User: The target is a DUF2188 domain-containing protein from Kribbella: MDDVETYYDDGEWKCRWVNGREPFASGTDMSRLIAQGATVAHWYAVDHIIRDADGAIIERNSYRNAGDCSEPLLDSHRKSATPRRASA

The starting nanobody, numbered sequentially, is: QVQLVESGGGLVQPGGRLRLSCAASGFTFSDYLMQWYRQSPGTERELVAAIGTDGRRTDYGDSVKGRFTISRDNAKTTVYLEMNSLKPEDTATYYCSAVSPRGSYWGRGTQVTVSS

Predicted structure:
Amino acid sequence: MDDVETYYDDGEWKCRWVNGREPFASGTDMSRLIAQGATVAHWYAVDHIIRDADGAIIERNSYRNAGDCSEPLLDSHRKSATPRRASA
Amino acid sequence: QVQLVESGGGLVQPGGRLRLSCAASGFTFSDYLMQWYRQSPGTERELVAAIGTDGRRTDYGDSVKGRFTISRDNAKTTVYLEMNSLKPEDTATYYCSAVSPRGSYWGRGTQVTVSS
Repeated sequence: MDDVETYYDDGEWKCRWVNGREPFASGTDMSRLIAQGATVAHWYAVDHIIRDADGAIIERNSYRNAGDCSEPLLDSHRKSATPRRASA
Repeated sequence: QVQLVESGGGLVQPGGRLRLSCAASGFTFSDYLMQWYRQSPGTERELVAAIGTDGRRTDYGDSVKGRFTISRDNAKTTVYLEMNSLKPEDTATYYCSAVSPRGSYWGRGTQVTVSS
């Protein structure tokens, strides 16, 4: 199962599957492309590799084992984790 | 033959509503995460909304949260974007995208213009 990477190429930040040839997202804002790559990696439960502009890996976030059962399957009726808690 | 065909774009006044559709064929639709992107002249393409394979998990860009709703109908192999309270800033070409480890696909886009 391929991991996702966010990387810099040809003047843009891009996301791709590691074994894929074509990016599935591109843009000039690194933070947005990191967020887009993380969303895809999280939904497919793979690693998200983040590279800097020189191609060096600066971060790897694994969703393969993170919280293993935190996904809202059909385990229980979800009451929502209330992300509206503006706890300081 | 993989196809993603967007429809439902057009000209609307501020405060109006539109519903975009993206009809998909040529792949196992239920295995794909579906997304809507948009791009205005002079800006970068931005993620508008995403929906998981079973239609339960959704994510939205901050600028559209609360106004737009993504949904999918796996039996009709179609993803939707319901747009309410439209603003001039929402003017863009809207693209449908399908993403999985097996590949990714883009539609040709449909134009949405919000103008008074």

Model: The structures and the changes in binding discussed here are computed predictions, not measurements.

User: The first round edits the nanobody with G52S and T53M in CDR2 and S100K in CDR3. The start has no reliable pose to assign contacts from. What happens?

Model: The calculation strongly favors the trio, which becomes the running best. S52 rests against target W43, M53 meets target Y44, and K100 makes a backbone hydrogen bond with target W17. Engaging these aromatics plausibly settles the pose, though this round cannot apportion credit.

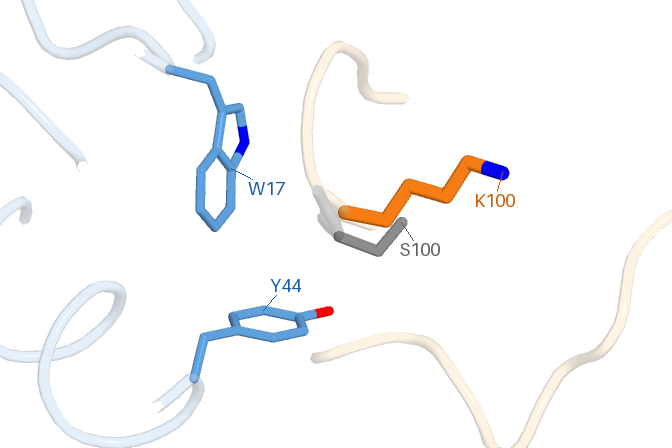
S100K near target W17 and Y44, with the old side chain gray, the new one orange and target residues blue. These views use one predicted model apiece and draw its polar contacts as dashes; the text counts only contacts that most of the models share.

User: What about Y32K, D59N and P101A? Y32 grazes target Y44, D59 hydrogen-bonds to target T39 and contacts W43, and P101 lies against target W17 and Y44.

Model: These are expected to reduce affinity sharply. No dependable pose remains, perhaps because polar and nonpolar contacts are disturbed together.

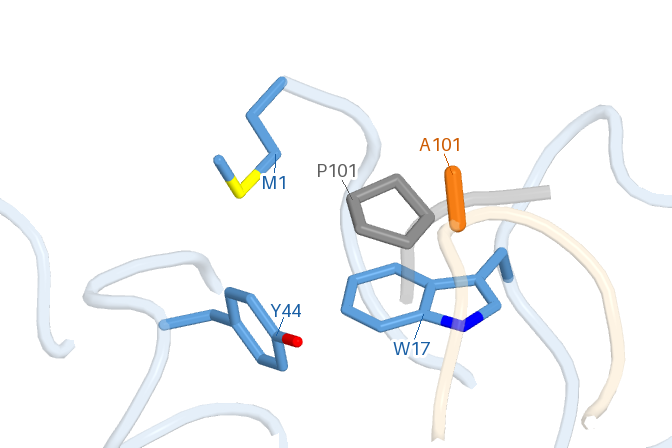
P101A overlaid on the earlier pose, with target M1, W17 and Y44.

User: And I51F, T58W and R102L? I51 and T58 brush target W43, while R102 forms a salt bridge with target D2.

Model: They are heavily disfavored, and the pose becomes uncertain. Leucine cannot form that salt bridge and the aromatics may crowd CDR2, but the effects are inseparable.

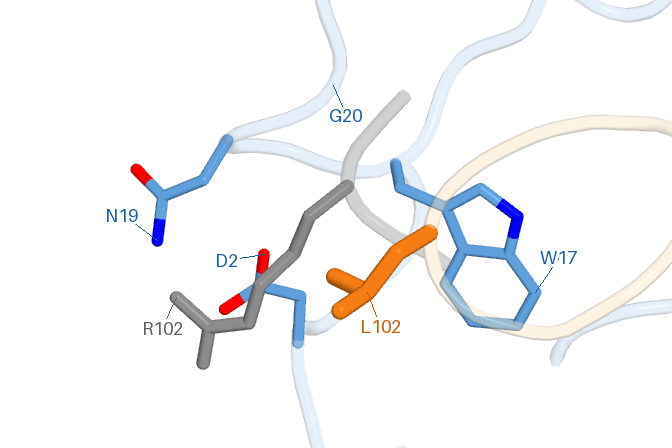
R102L with target D2, W17, N19 and G20.

User: S104 in CDR3 only skims target F24. How does S104T fare?

Model: It is expected to reduce affinity. Threonine makes fuller contact with target F24, so the contacts leave the loss unexplained.

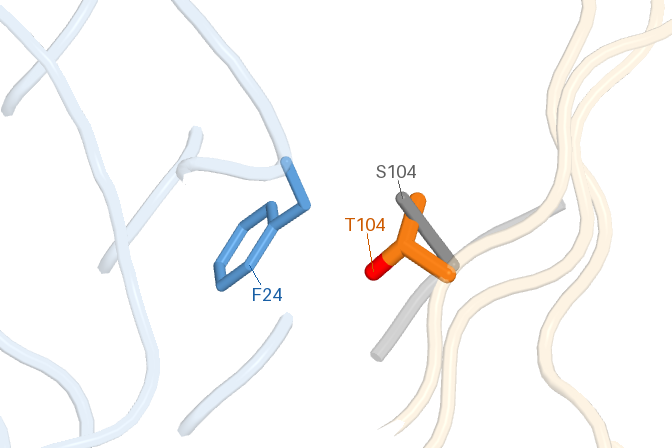
S104T beside target F24.

User: L33 in CDR1 nestles against target V40, W43 and Y44, with a backbone hydrogen bond to Y44. What does L33I do?

Model: It is expected to enhance affinity and joins the running best. The contacts are unchanged, so isoleucine's earlier branch may simply fit this hydrophobic helix face better.

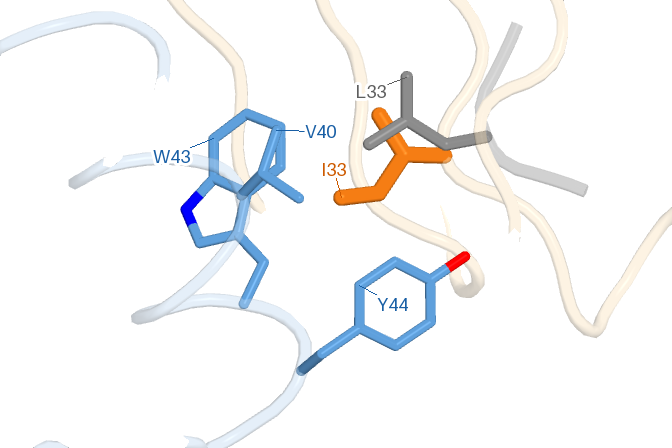
L33I with target V40, W43 and Y44.

User: Next come I51R, K100L and P101Y. I51 brushes target W43, K100 has its backbone bond to target W17, and P101 contacts target M1 and W17.

Model: The calculation disfavors them. R51 stays peripheral, L100 loses the bond, and Y101 keeps only target W17. Binder V99 also loses its backbone bond to target Y44, suggesting that CDR3 shifts.

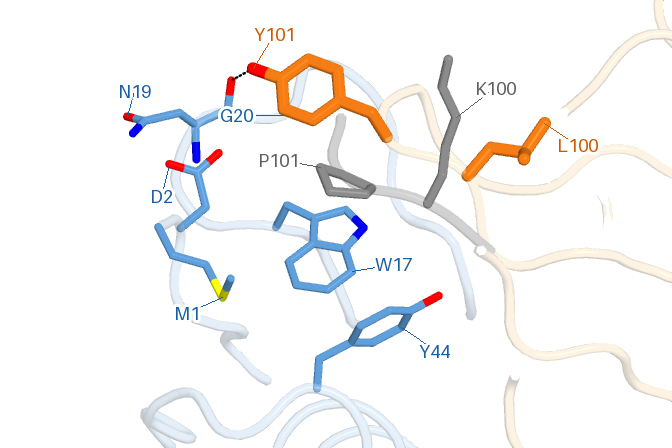
P101Y and K100L with target M1, D2, W17 and Y44.

User: T58 has just a glancing contact with target W43. What about T58R?

Model: Predicted affinity is essentially unchanged, so T58 stays. Arginine is equally peripheral and probably points toward solvent.

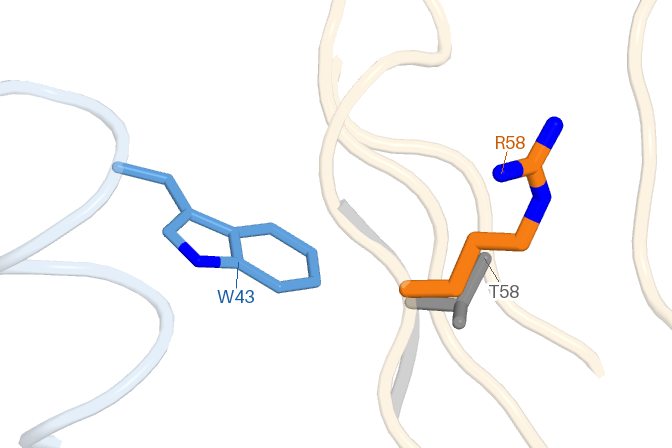
T58R near target W43.

User: Suppose I33L, M53T and K100S go in together. I33 contacts target V40, W43 and Y44, M53 meets target Y44, and K100 bonds to target W17.

Model: The calculation is about neutral, and the running best stands. All three positions keep their contacts, while binder Y37 gains a hydrogen bond to target Q36 and binder D59 loses its bond to target T39. This variant is the start plus G52S alone, so that edit appears sufficient for the early gain.

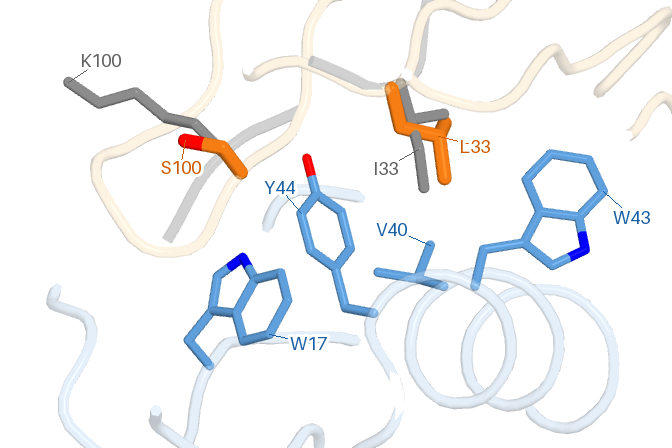
I33L and K100S with target W17, V40, W43 and Y44.

User: How about D31S, Y32F and S104V? D31 has a backbone hydrogen bond with target Y44, Y32 grazes that residue, and S104 skims target F24.

Model: Affinity is expected to fall. S31 loses the bond and F32 remains marginal, although V104 contacts target E22 and F24 and binder Y37 bonds to target Q36. Binder E44 also approaches the like-charged target E12. That repulsion or the lost bond could outweigh the gains.

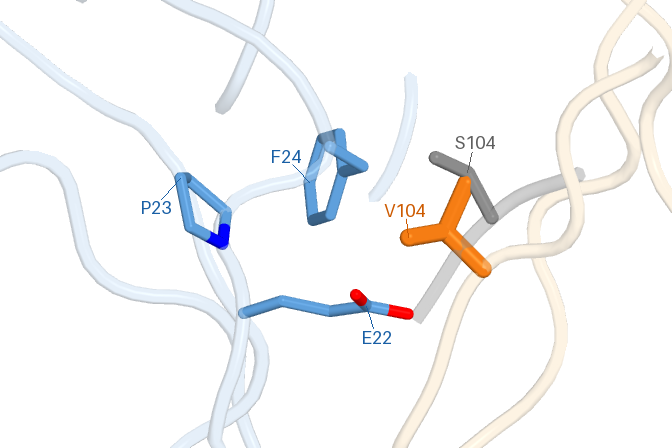
S104V with target E22, P23 and F24.

User: What of S52F and V99I? S52 rests on target W43, while V99 contacts target F24 and makes a backbone bond with Y44.

Model: The pair is strongly disfavored. F52 and I99 still reach target W43 and F24 respectively, but binder positions 31, 33 and 99 all lose their backbone bonds to target Y44. The added bulk probably pushes the loops out of register.

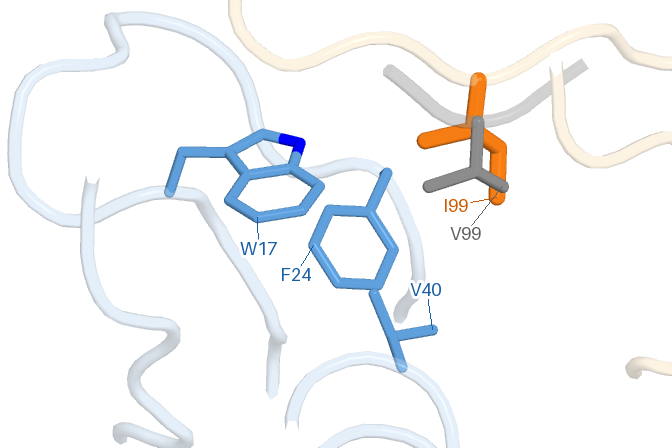
V99I with target W17, F24 and V40.

User: Q35 lightly contacts target V40. What does Q35G bring?

Model: It is expected to reduce affinity. Glycine makes no lasting target contact, though binder Y37 bonds to target Q36. Removing the side chain may leave a cavity or loosen the nanobody's strand.

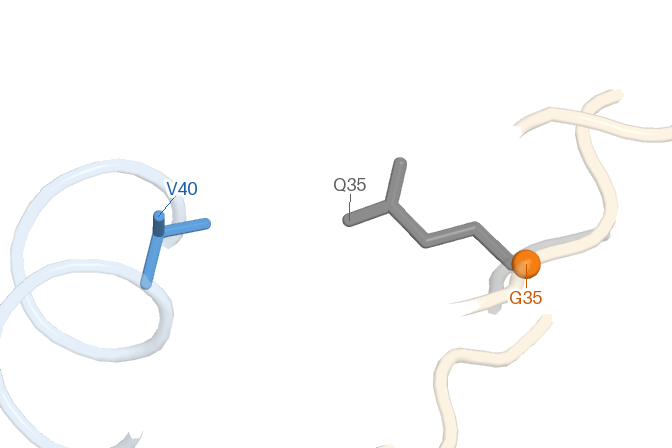
Q35G beside target V40.

User: And S52Y, at the serine lying against target W43?

Model: The calculation disfavors it by a wide margin, and no reliable pose emerges. Together with the S52F variant, this suggests there is too little room for a ring.

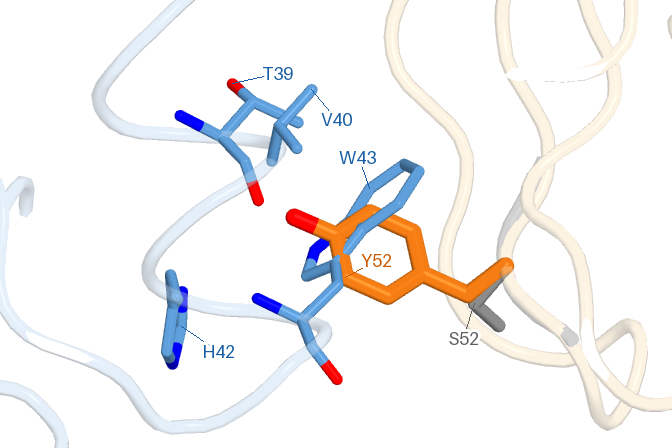
S52Y overlaid on the earlier pose, with target T39, V40, H42 and W43.

User: What about R57E with K100S? R57 leans on target W43, and K100 has the backbone bond to target W17.

Model: The pair is expected to enhance affinity, and both edits enter the running best. E57 keeps the contact and adds a hydrogen bond to target W43, plausibly through the indole NH. S100 retains its backbone bond, and binder Y37 bonds to target Q36. The glutamate offers an explanation, but neither edit appears alone.

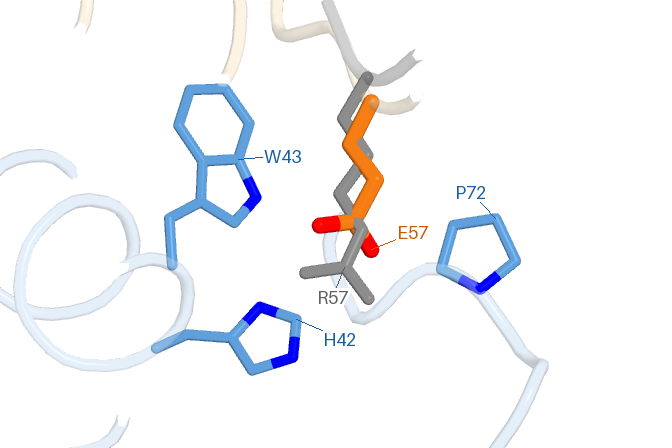
R57E with target H42, W43 and P72.

User: Now take D59L and S100V. D59 bonds to target T39 and contacts W43, while S100 bonds to target W17.

Model: A large drop in affinity is expected. V100 keeps the backbone bond, but L59 contacts target Q36 and T39 without hydrogen bonding. Binder D31 and E44 lose bonds to target Y44 and T28, and binder P101 leaves target W17. A new salt bridge from binder D62 to target R32 apparently cannot offset this rearrangement.

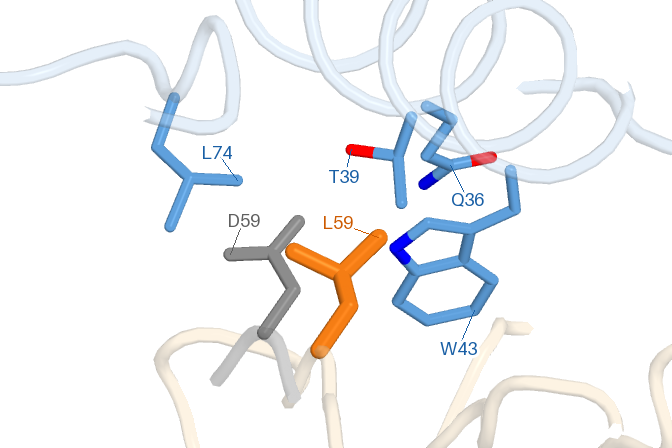
D59L with target Q36, T39, W43 and L74.

User: How do E57F, V99Q and P101I fare? E57 bonds to target W43, V99 contacts target W17 and F24 and bonds to Y44, and P101 touches target M1, W17 and Y44.

Model: They are strongly disfavored, leaving no trustworthy pose. Losing a hydrogen-bond acceptor, placing a polar group among aromatics and removing proline's rigidity could each contribute.

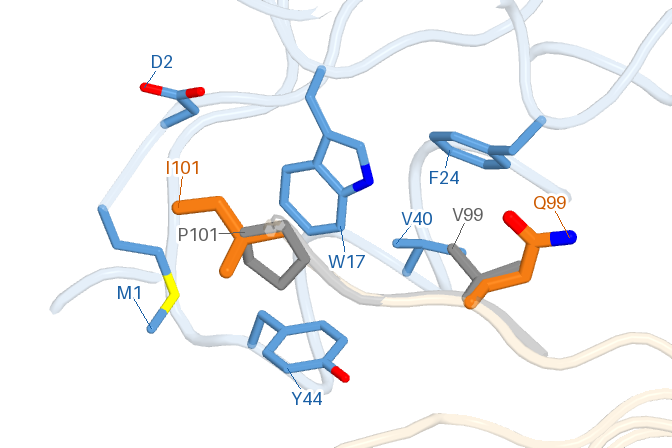
P101I and V99Q overlaid on the earlier pose, with target M1, W17, F24 and Y44.

User: And I33L with M53W? I33 contacts target V40, W43 and Y44, and M53 lies against the latter two.

Model: They are expected to reduce affinity greatly. L33 loses target V40 but gains a backbone bond to Y44, W53 keeps both aromatic partners, and binder Y37 reaches target A25. Leucine is tolerated in earlier designs, so tryptophan's bulk is a suspect, though unproven.

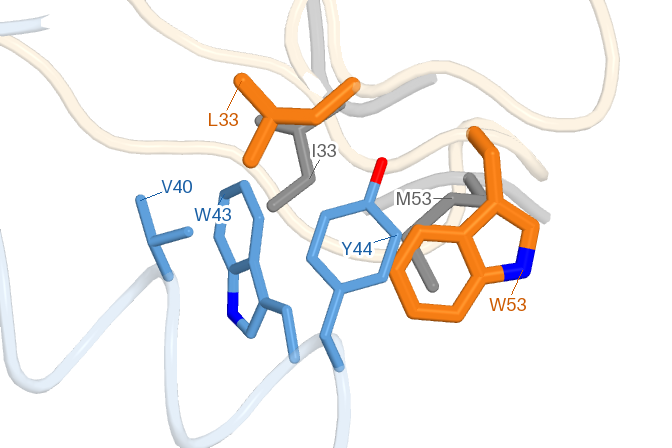
I33L and M53W with target V40, W43 and Y44.

User: Which design is best overall, and what does this target want?

Model: The best carries L33I, G52S, T53M and R57E, has a confidently predicted interface, and is expected to bind far better than the start: QVQLVESGGGLVQPGGRLRLSCAASGFTFSDYIMQWYRQSPGTERELVAAISMDGRETDYGDSVKGRFTISRDNAKTTVYLEMNSLKPEDTATYYCSAVSPRGSYWGRGTQVTVSS

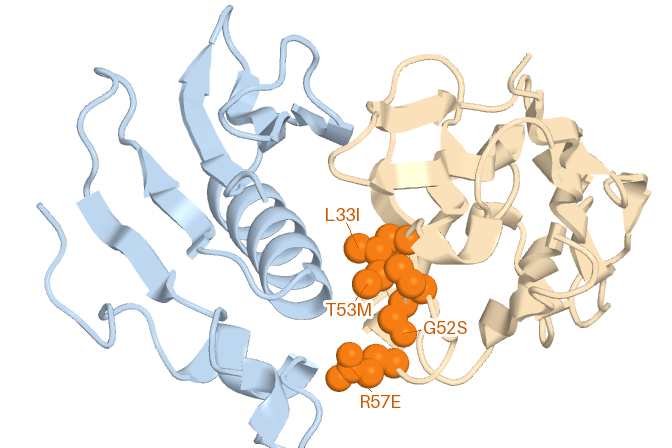
The final complex, with the target pale blue, the binder pale orange and side chains that differ from the start as orange spheres.

The predictions favor a close fit around the target helix bearing V40, W43 and Y44. On the binder, that means isoleucine at 33, a small serine at 52 and a modest side chain such as methionine at 53. The favored design borders this patch with acidic hydrogen-bond acceptors, binder E57 for target W43 and binder D59 for target T39.

In CDR3, the predictions favor keeping compact, nonpolar V99 and P101 against target W17, F24 and Y44. Position 100 bonds through its backbone and accepts serine or lysine. Backbone bonds from binder D31 and V99 to target Y44 accompany the best fit, while framework Y37 and L47 meet target Q36 and framework E44 bonds to target T28.

The calculation disfavors aromatics at binder 52, glycine at 35 and threonine at 104. Less certainly, since they come with other edits, it argues against tryptophan at 53 and against replacing D59, V99 or P101.